# Reading a nanobody's interface with an Hpt domain, swap by swap

The binder covers a mostly helical surface of its target, an Hpt domain-containing protein from Eubacteriales. Phenylalanines, methionines and leucines share this surface with polar and charged side chains. The binder is a 121-residue nanobody that meets it mainly through three loops, CDR1, CDR2 and CDR3.

Target sequence: MDKEVFLALLEDSGVNISQALGRFMGNEALFLSFIGKLPEKLQFEPILQALEQEDEEEFYMRVHGLKGMAGNLSIESIHDCAQAILVEFRASKFQNKKKLLSLVEEARRESESLSDLIQQYQKEEKA

Starting binder sequence: QGQLVESGGGLVQPGGSLRLSCADAGDFFSDYSMAWYRQAPGKERELVARIFWDGTSVYADFVKGRFTISRDNAKSTLYLQMNSLKPEDTAMYYCARDEGPYPSGGDKLYWGQGTRVTVSA

Here is the predicted structure of the unmutated complex.
């Protein structure tokens, strides 16, 4: 797929392209370079492990990192999911573990959908 | 969230140099992009430079290679090396942490209190 179609699909997936380009001061190539690294960065195994082990510090740090990364790239869908996890965690820690897991799984699904799109673009660009 | 504390401002002659520092007391410094903004008297606050978590940096056009933004994640500290200072660089300089978008849109920036830079003969 070409770049303009990719950017449109990113926006459909919850990436605020105009806001992101503002953060990158108009450097689209730099923004796309950061987007290209997301499949490596969007790893949920550590978050799920911290949840299962009820490791408060590790869970909080990992979800906060996800929120920060997504926010810095204007990935509103993932940022909002991470924020919802943090709100629930601050309210009840692990007392509502089923809800925390549901929220984490939602964030994971959004992240996997985005990663698949990015990897499809990268494969076609190299072909 | 940690407090942001700027330092290193002062009075300097044209052509001089200053190094601004911003200490972040928070636990998540390395997760955020960080920025320097400035506000001259009677003007709007404007972005000077931004540095991402991996050290990659972008600069406003008016910097023209005179300033260098950097970060030390181990010390949770952001820097701005300012060289070849001009009178038009006179402003209040603010450290900012980019905490992502608001749910209603727009950027959520957490601000320091600022440090004053005055470039005068």
């Amino acid at each position: 797929m070409d770049k303009e179609v990719f950017l449109a699909l990113l926006e459909d997936s919850g990436v605020n392209i105009s806001q992101a380009l503002g953060r990158f001061m108009g450097n689209e190539a730099l923004f796309l370079s950061f987007i290209g690294k997301l499949p490596e960065k969007l790893q949920f195994e550590p978050i799920l492990q911290a949840l299962e082990q009820e490791d408060e510090e590790e869970f909080y740090m990992r979800v906060h990192g996800l929120k920060g990364m997504a926010g810095n790239l204007s990935i509103e869908s993932i940022h909002d999911c991470a924020q919802a996890i943090l709100v629930e965690f601050r309210a009840s820690k692990f007392q509502n573990k089923k809800k925390l897991l549901s929220l984490v799984e939602e964030a994971r699904r959004e992240s996997e959908s985005l990663s698949d799109l990015i990897q499809q673009y990268q494969k076609e660009e190299k072909a | 969230q940690g407090q942001l504390v700027e330092s290193g401002g002062g009075l300097v002659q044209p052509g001089g140099s200053l190094r601004l520092s911003c200490a972040d007391a928070g636990d998540f410094f390395s997760d955020y992009s960080m920025a320097w903004y400035r506000q001259a008297p009677g003007k709007e606050r404007e972005l000077v430079a931004r540095i991402f978590w991996d050290g990659t940096s972008v600069y406003a056009d008016f910097v023209k290679g005179r300033f260098t933004i950097s970060r030390d994640n181990a010390k949770s500290t952001l820097y701005l090396q300012m060289n070849s200072l001009k009178p038009e660089d006179t402003a209040m300089y603010y450290c900012a942490r980019d905490e992502g978008p608001y749910p209603s849109g727009g950027d959520k920036l957490y601000w320091g209190q600022g440090t004053r830079v005055t470039v005068s003969a």

All structures and binding effects described here are computed, not measured. Residues are numbered sequentially along each chain, without an antibody numbering scheme. Each trial makes one or more swaps in the template, meaning the best design so far, and is compared with it.

## Trial 1

Would D to V at position 54 be a gain or a loss for binding to the target?

A predicted loss. In the template, D54 of CDR2 rests against the target's F34 and forms a salt bridge with its K37. Valine has no charge to offer that lysine, which may explain the drop, but the variant cannot be placed reliably on the target, so its contacts are unknown. D54 stays.

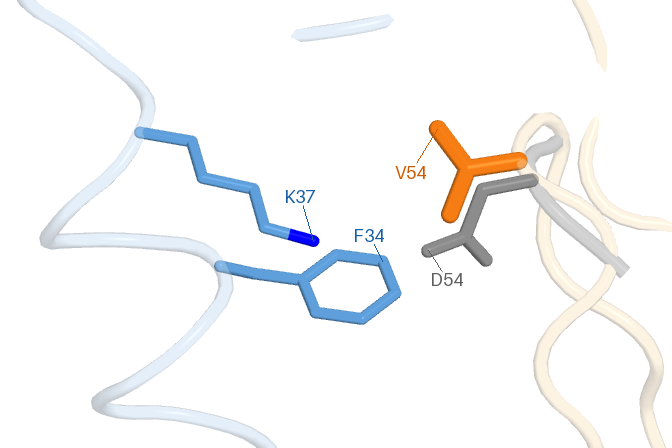
D to V at position 54, with the old side chain in gray, the new one in orange and the target's F34 and K37 in blue. Each close-up shows one of several predicted models, with close polar atoms joined by dashes; some don't hold up in repeat predictions, and the text doesn't count them.

## Trial 2

What's the binding verdict on F to Q at position 52?

Unfavorable: much weaker predicted binding. The binder's F52, in CDR2, lies against the target's F24 and F34. A polar amide is probably a poor partner for those nonpolar rings, though no dependable structure emerges to confirm it. The template keeps F52.

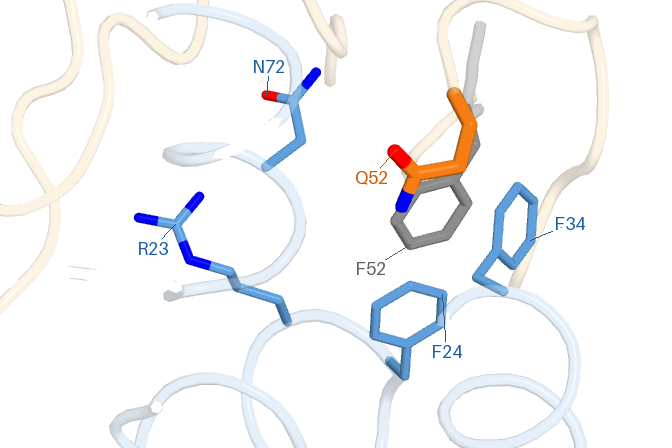
F to Q at position 52, shown with the target's R23, F24, F34 and N72.

## Trial 3

Which way does binding move with F to N at position 52, Y to E at position 59 and D to K at position 98?

Steeply downward, in the prediction. The template's F52 touches the target's F24 and F34, Y59 grazes the target's M25, and D98 in CDR3 forms a salt bridge with the target's R23. Asparagine gives up the ring, and lysine could bring a positive charge up to a positive arginine. The variant's placement is uncertain, however, and no single swap can be blamed. None is kept.

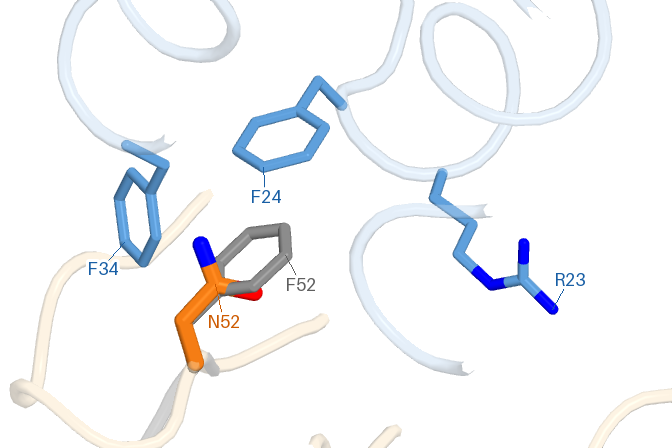
F to N at position 52, with the variant laid onto the template's pose beside the target's R23, F24 and F34.

## Trial 4

Would D to E at position 107 be a gain or a loss for binding?

A predicted gain. D107 in CDR3 forms a salt bridge with the target's R23, whereas glutamate lies against both Q19 and R23 without that bridge. Its extra methylene may provide surface contact that is worth more here than the charge pair. Elsewhere, the binder's D31 gains packing and a hydrogen bond with the target's H64. E107 enters the template.

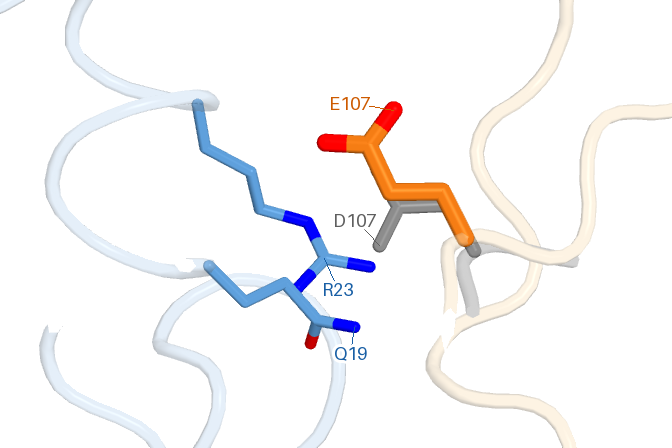
D to E at position 107, beside the target's Q19 and R23.

## Trial 5

What's the verdict on D to R at position 31, Y to F at position 32 and Y to R at position 59?

Unfavorable: weaker modelled binding. D31 and Y32 of CDR1 both hydrogen-bond to the target's H64. R31 leaves H64, loses a backbone bond to the target's N72 and touches its G65 instead. The binder's F32 still meets H64 but lacks the hydroxyl to bond with it, while R59, like the tyrosine, only brushes the target's M25.

The lost bonds plausibly outweigh a new one from the binder's D98 backbone to N72, although the swaps cannot be judged separately. The template is unchanged.

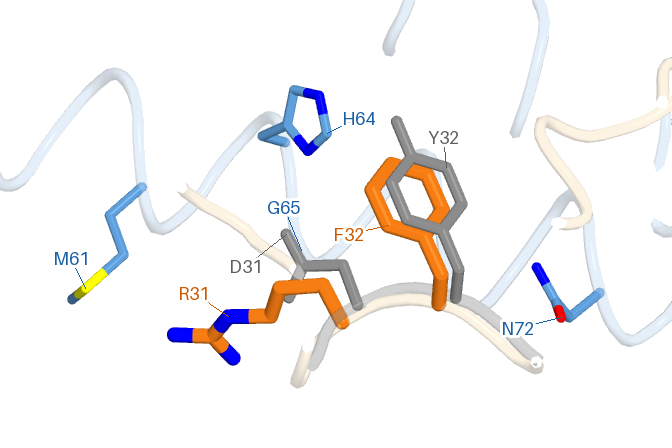
D to R at position 31 and Y to F at position 32, with the target's M61, H64, G65 and N72.

## Trial 6

In which direction, if any, does F to L at position 52 move binding?

Downward: computed binding deteriorates greatly. Leucine is nonpolar, but its shorter, branched side chain may fail to span the target's F24 and F34 as phenylalanine does. That is only an inference, since the variant has no trustworthy bound structure. F52 remains.

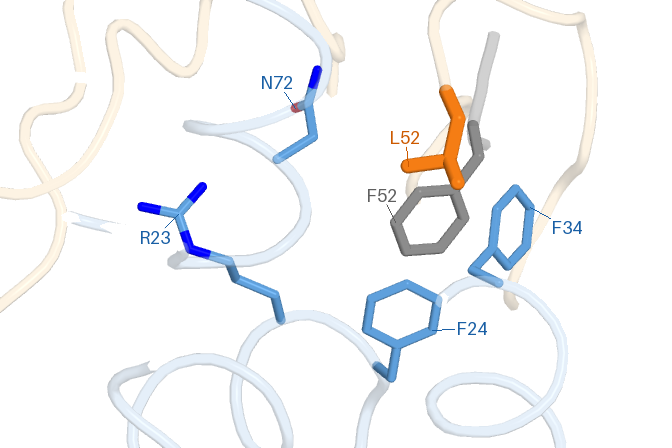
F to L at position 52, with the target's R23, F24, F34 and N72.

## Trial 7

Is S to A at position 33 a gain or a loss for binding?

A computed gain. S33 of CDR1 hydrogen-bonds to the target's N72 through both backbone and side chain. Alanine keeps the backbone bond and replaces the other with packing. The binder's D98 also gains packing and a backbone bond with N72, while D31 loses its backbone bond there. A methyl group may let the loops close around this asparagine better than a hydroxyl-bearing side chain does. A33 is carried forward.

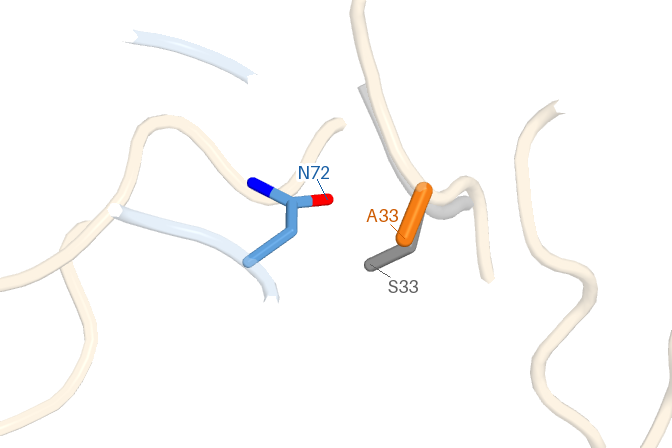
S to A at position 33, next to the target's N72.

## Trial 8

What's the binding verdict on F to M at position 52?

Indifferent: no real change is predicted. Methionine contacts the target's F24 and F34, as phenylalanine does. Set beside the leucine and glutamine results, this suggests that the site needs a nonpolar side chain of suitable reach and shape, which need not be aromatic. The template retains F52.

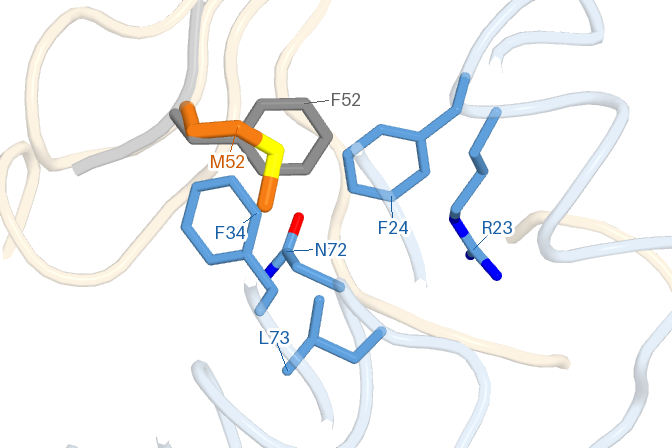
F to M at position 52, among the target's R23, F24, F34, N72 and L73.

## Trial 9

Which way does binding go with A to Y at position 33?

Sharply downward, by prediction. Tyrosine preserves alanine's packing and backbone bond with the target's N72 and also reaches its R23, which gains a salt bridge with the binder's E107. These contacts do not explain the fall. One possibility is that so large a ring strains a space suited to a small residue. A33 stays.

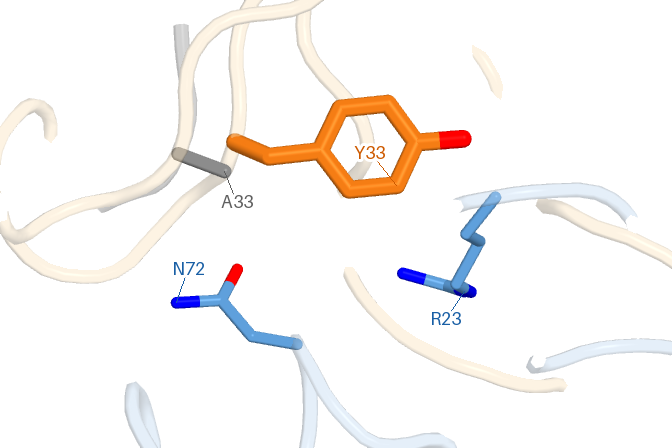
A to Y at position 33, with the target's R23 and N72.

## Trial 10

Would D to T at position 31 be a gain or a loss for binding?

A modelled loss. The binder's D31 lies against the target's H64 and hydrogen-bonds to it, while threonine touches the target's G65 instead. The binder's P101 also loses contact with the target's E76, though D98 adds a hydrogen bond to the target's N72. Arginine at position 31 likewise gives up H64, so the carboxylate probably suits that histidine better than either replacement. D31 is kept.

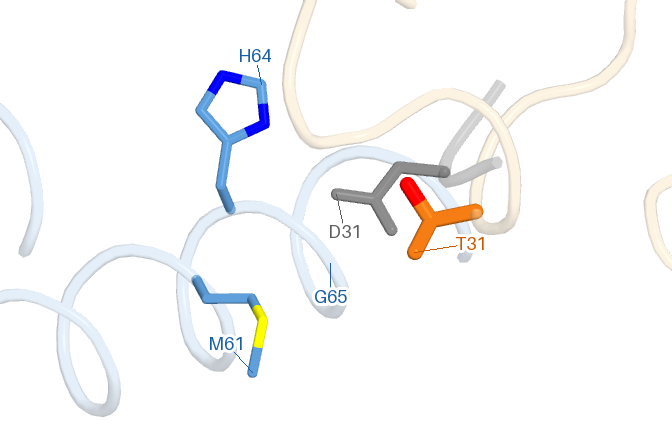
D to T at position 31, near the target's M61, H64 and G65.

## Trial 11

What's the verdict on W to V at position 53?

Unfavorable: binding is expected to weaken. The broad ring system of W53 in CDR2 covers the target's F34, M69, N72 and L73, while valine hardly reaches even N72. The binder's D98 also loses its packing and backbone bond with N72. Valine seems too small for this largely nonpolar patch, and W53 stays.

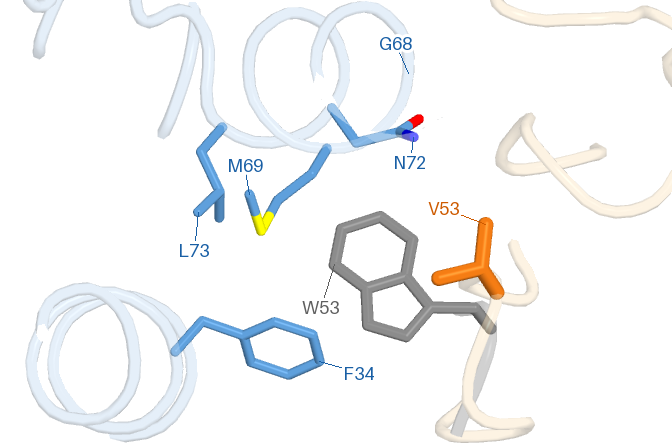
W to V at position 53, with the target's F34, G68, M69, N72 and L73.

## Trial 12

In which direction, if any, does W to T at position 53 shift binding?

Downward: predicted binding deteriorates. Of tryptophan's contacts, threonine retains only a faint touch on the target's N72. The binder's D98 again loses its hold on N72, although D31 regains a backbone bond there. Threonine and valine are similar in size and fare alike, which points to lost bulk more than to polarity. The template is unchanged.

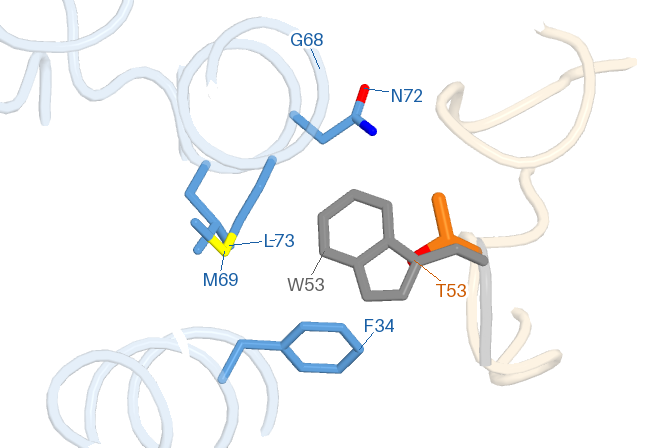
W to T at position 53, with the target's F34, G68, M69, N72 and L73.

## Trial 13

Is E to I at position 107 a gain or a loss for binding?

A predicted gain. Isoleucine lies against the target's Q19 and R23, just as glutamate does, so the contacts alone do not explain it. Glutamine and arginine have nonpolar stems beneath their polar tips, and isoleucine may cover these without the cost of stripping water from a charged group. I107 joins the template.

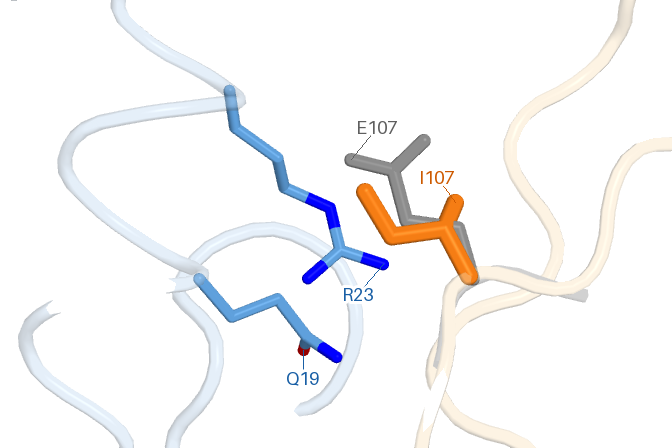
E to I at position 107, beside the target's Q19 and R23.

## Trial 14

What's the verdict on S to G at position 57, Y to I at position 59 and Y to S at position 102?

Favorable: stronger computed binding. Binder positions 57 in CDR2 and 102 in CDR3 make no lasting contact with the target before or after, and position 59 still only skims the target's M25. Elsewhere, the binder's D31 gains contact with the target's G65. An indirect effect on loop shape is possible, but the contacts give no clear cause and no swap can be credited alone. All three are carried forward.

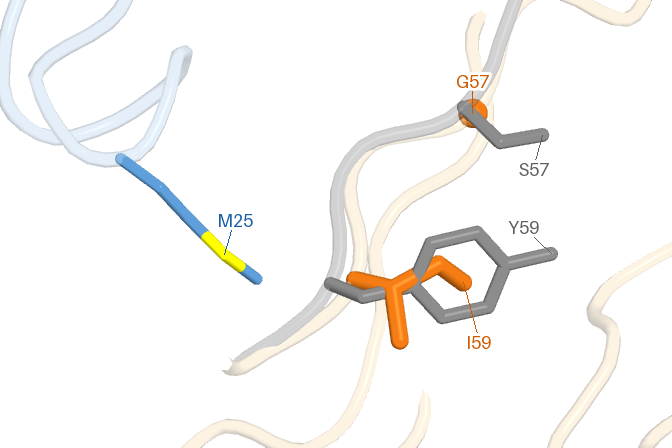
Y to I at position 59 and S to G at position 57, with the target's M25.

## Trial 15

Which way does binding move with I to P at position 107?

Neither way: predicted binding is about the same. Proline keeps isoleucine's contact with the target's R23 but not with its Q19. The binder's G106 also loses its backbone bond to Q19, and D31 parts from the target's G65. Why these losses cost so little is unclear, though nonpolar contact with R23 may be what matters most here. I107 stays.

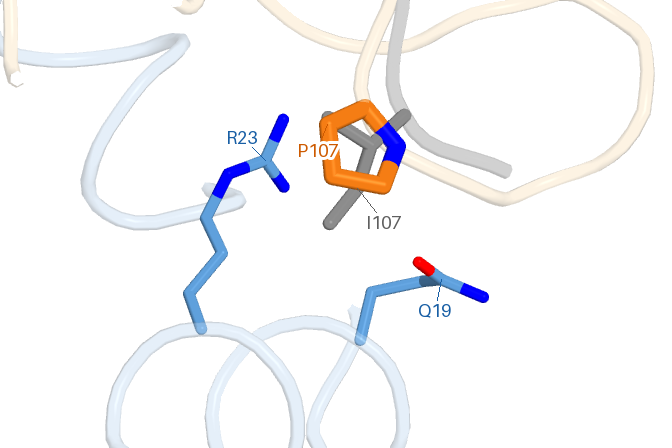
I to P at position 107, beside the target's Q19 and R23.

## Which design comes out best?

The template from trial 14 does, with far better predicted binding than the start. It carries A33, G57, I59, S102 and I107.

Final binder sequence: QGQLVESGGGLVQPGGSLRLSCADAGDFFSDYAMAWYRQAPGKERELVARIFWDGTGVIADFVKGRFTISRDNAKSTLYLQMNSLKPEDTAMYYCARDEGPSPSGGIKLYWGQGTRVTVSA

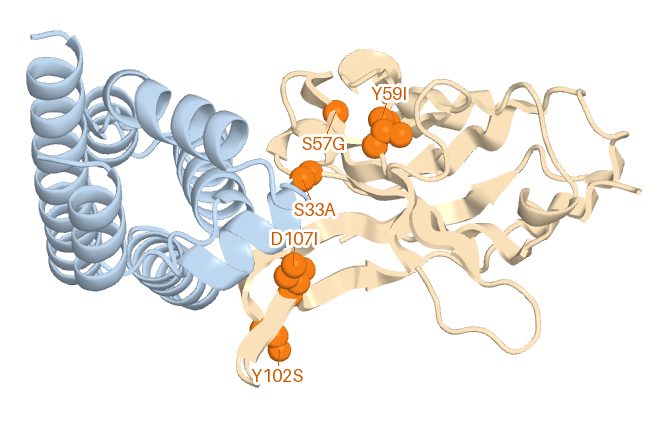
The whole final complex, with the target in pale blue, the binder in pale orange and the side chains that differ from the start as orange spheres.

## What does this target want from a binder?

The predictions favor ample nonpolar side chains in CDR2: phenylalanine or methionine at position 52 against the target's F24 and F34, and tryptophan at 53 across its F34, M69, N72 and L73. Aspartate is preferred to valine at 54, although its salt bridge to the target's K37 is absent from the final model.

In CDR1, they favor D31 and probably Y32 as hydrogen-bond partners for the target's H64, with a small alanine at 33 against its N72. In CDR3, the best design keeps D98 paired with the target's R23, while position 107 does better with nonpolar isoleucine or proline than with another acid.

The predictions argue most strongly against polar amides or leucine at binder position 52 and a bulky tyrosine at 33. They also discourage small side chains at 53 and swaps that give up hydrogen bonds to the target's H64.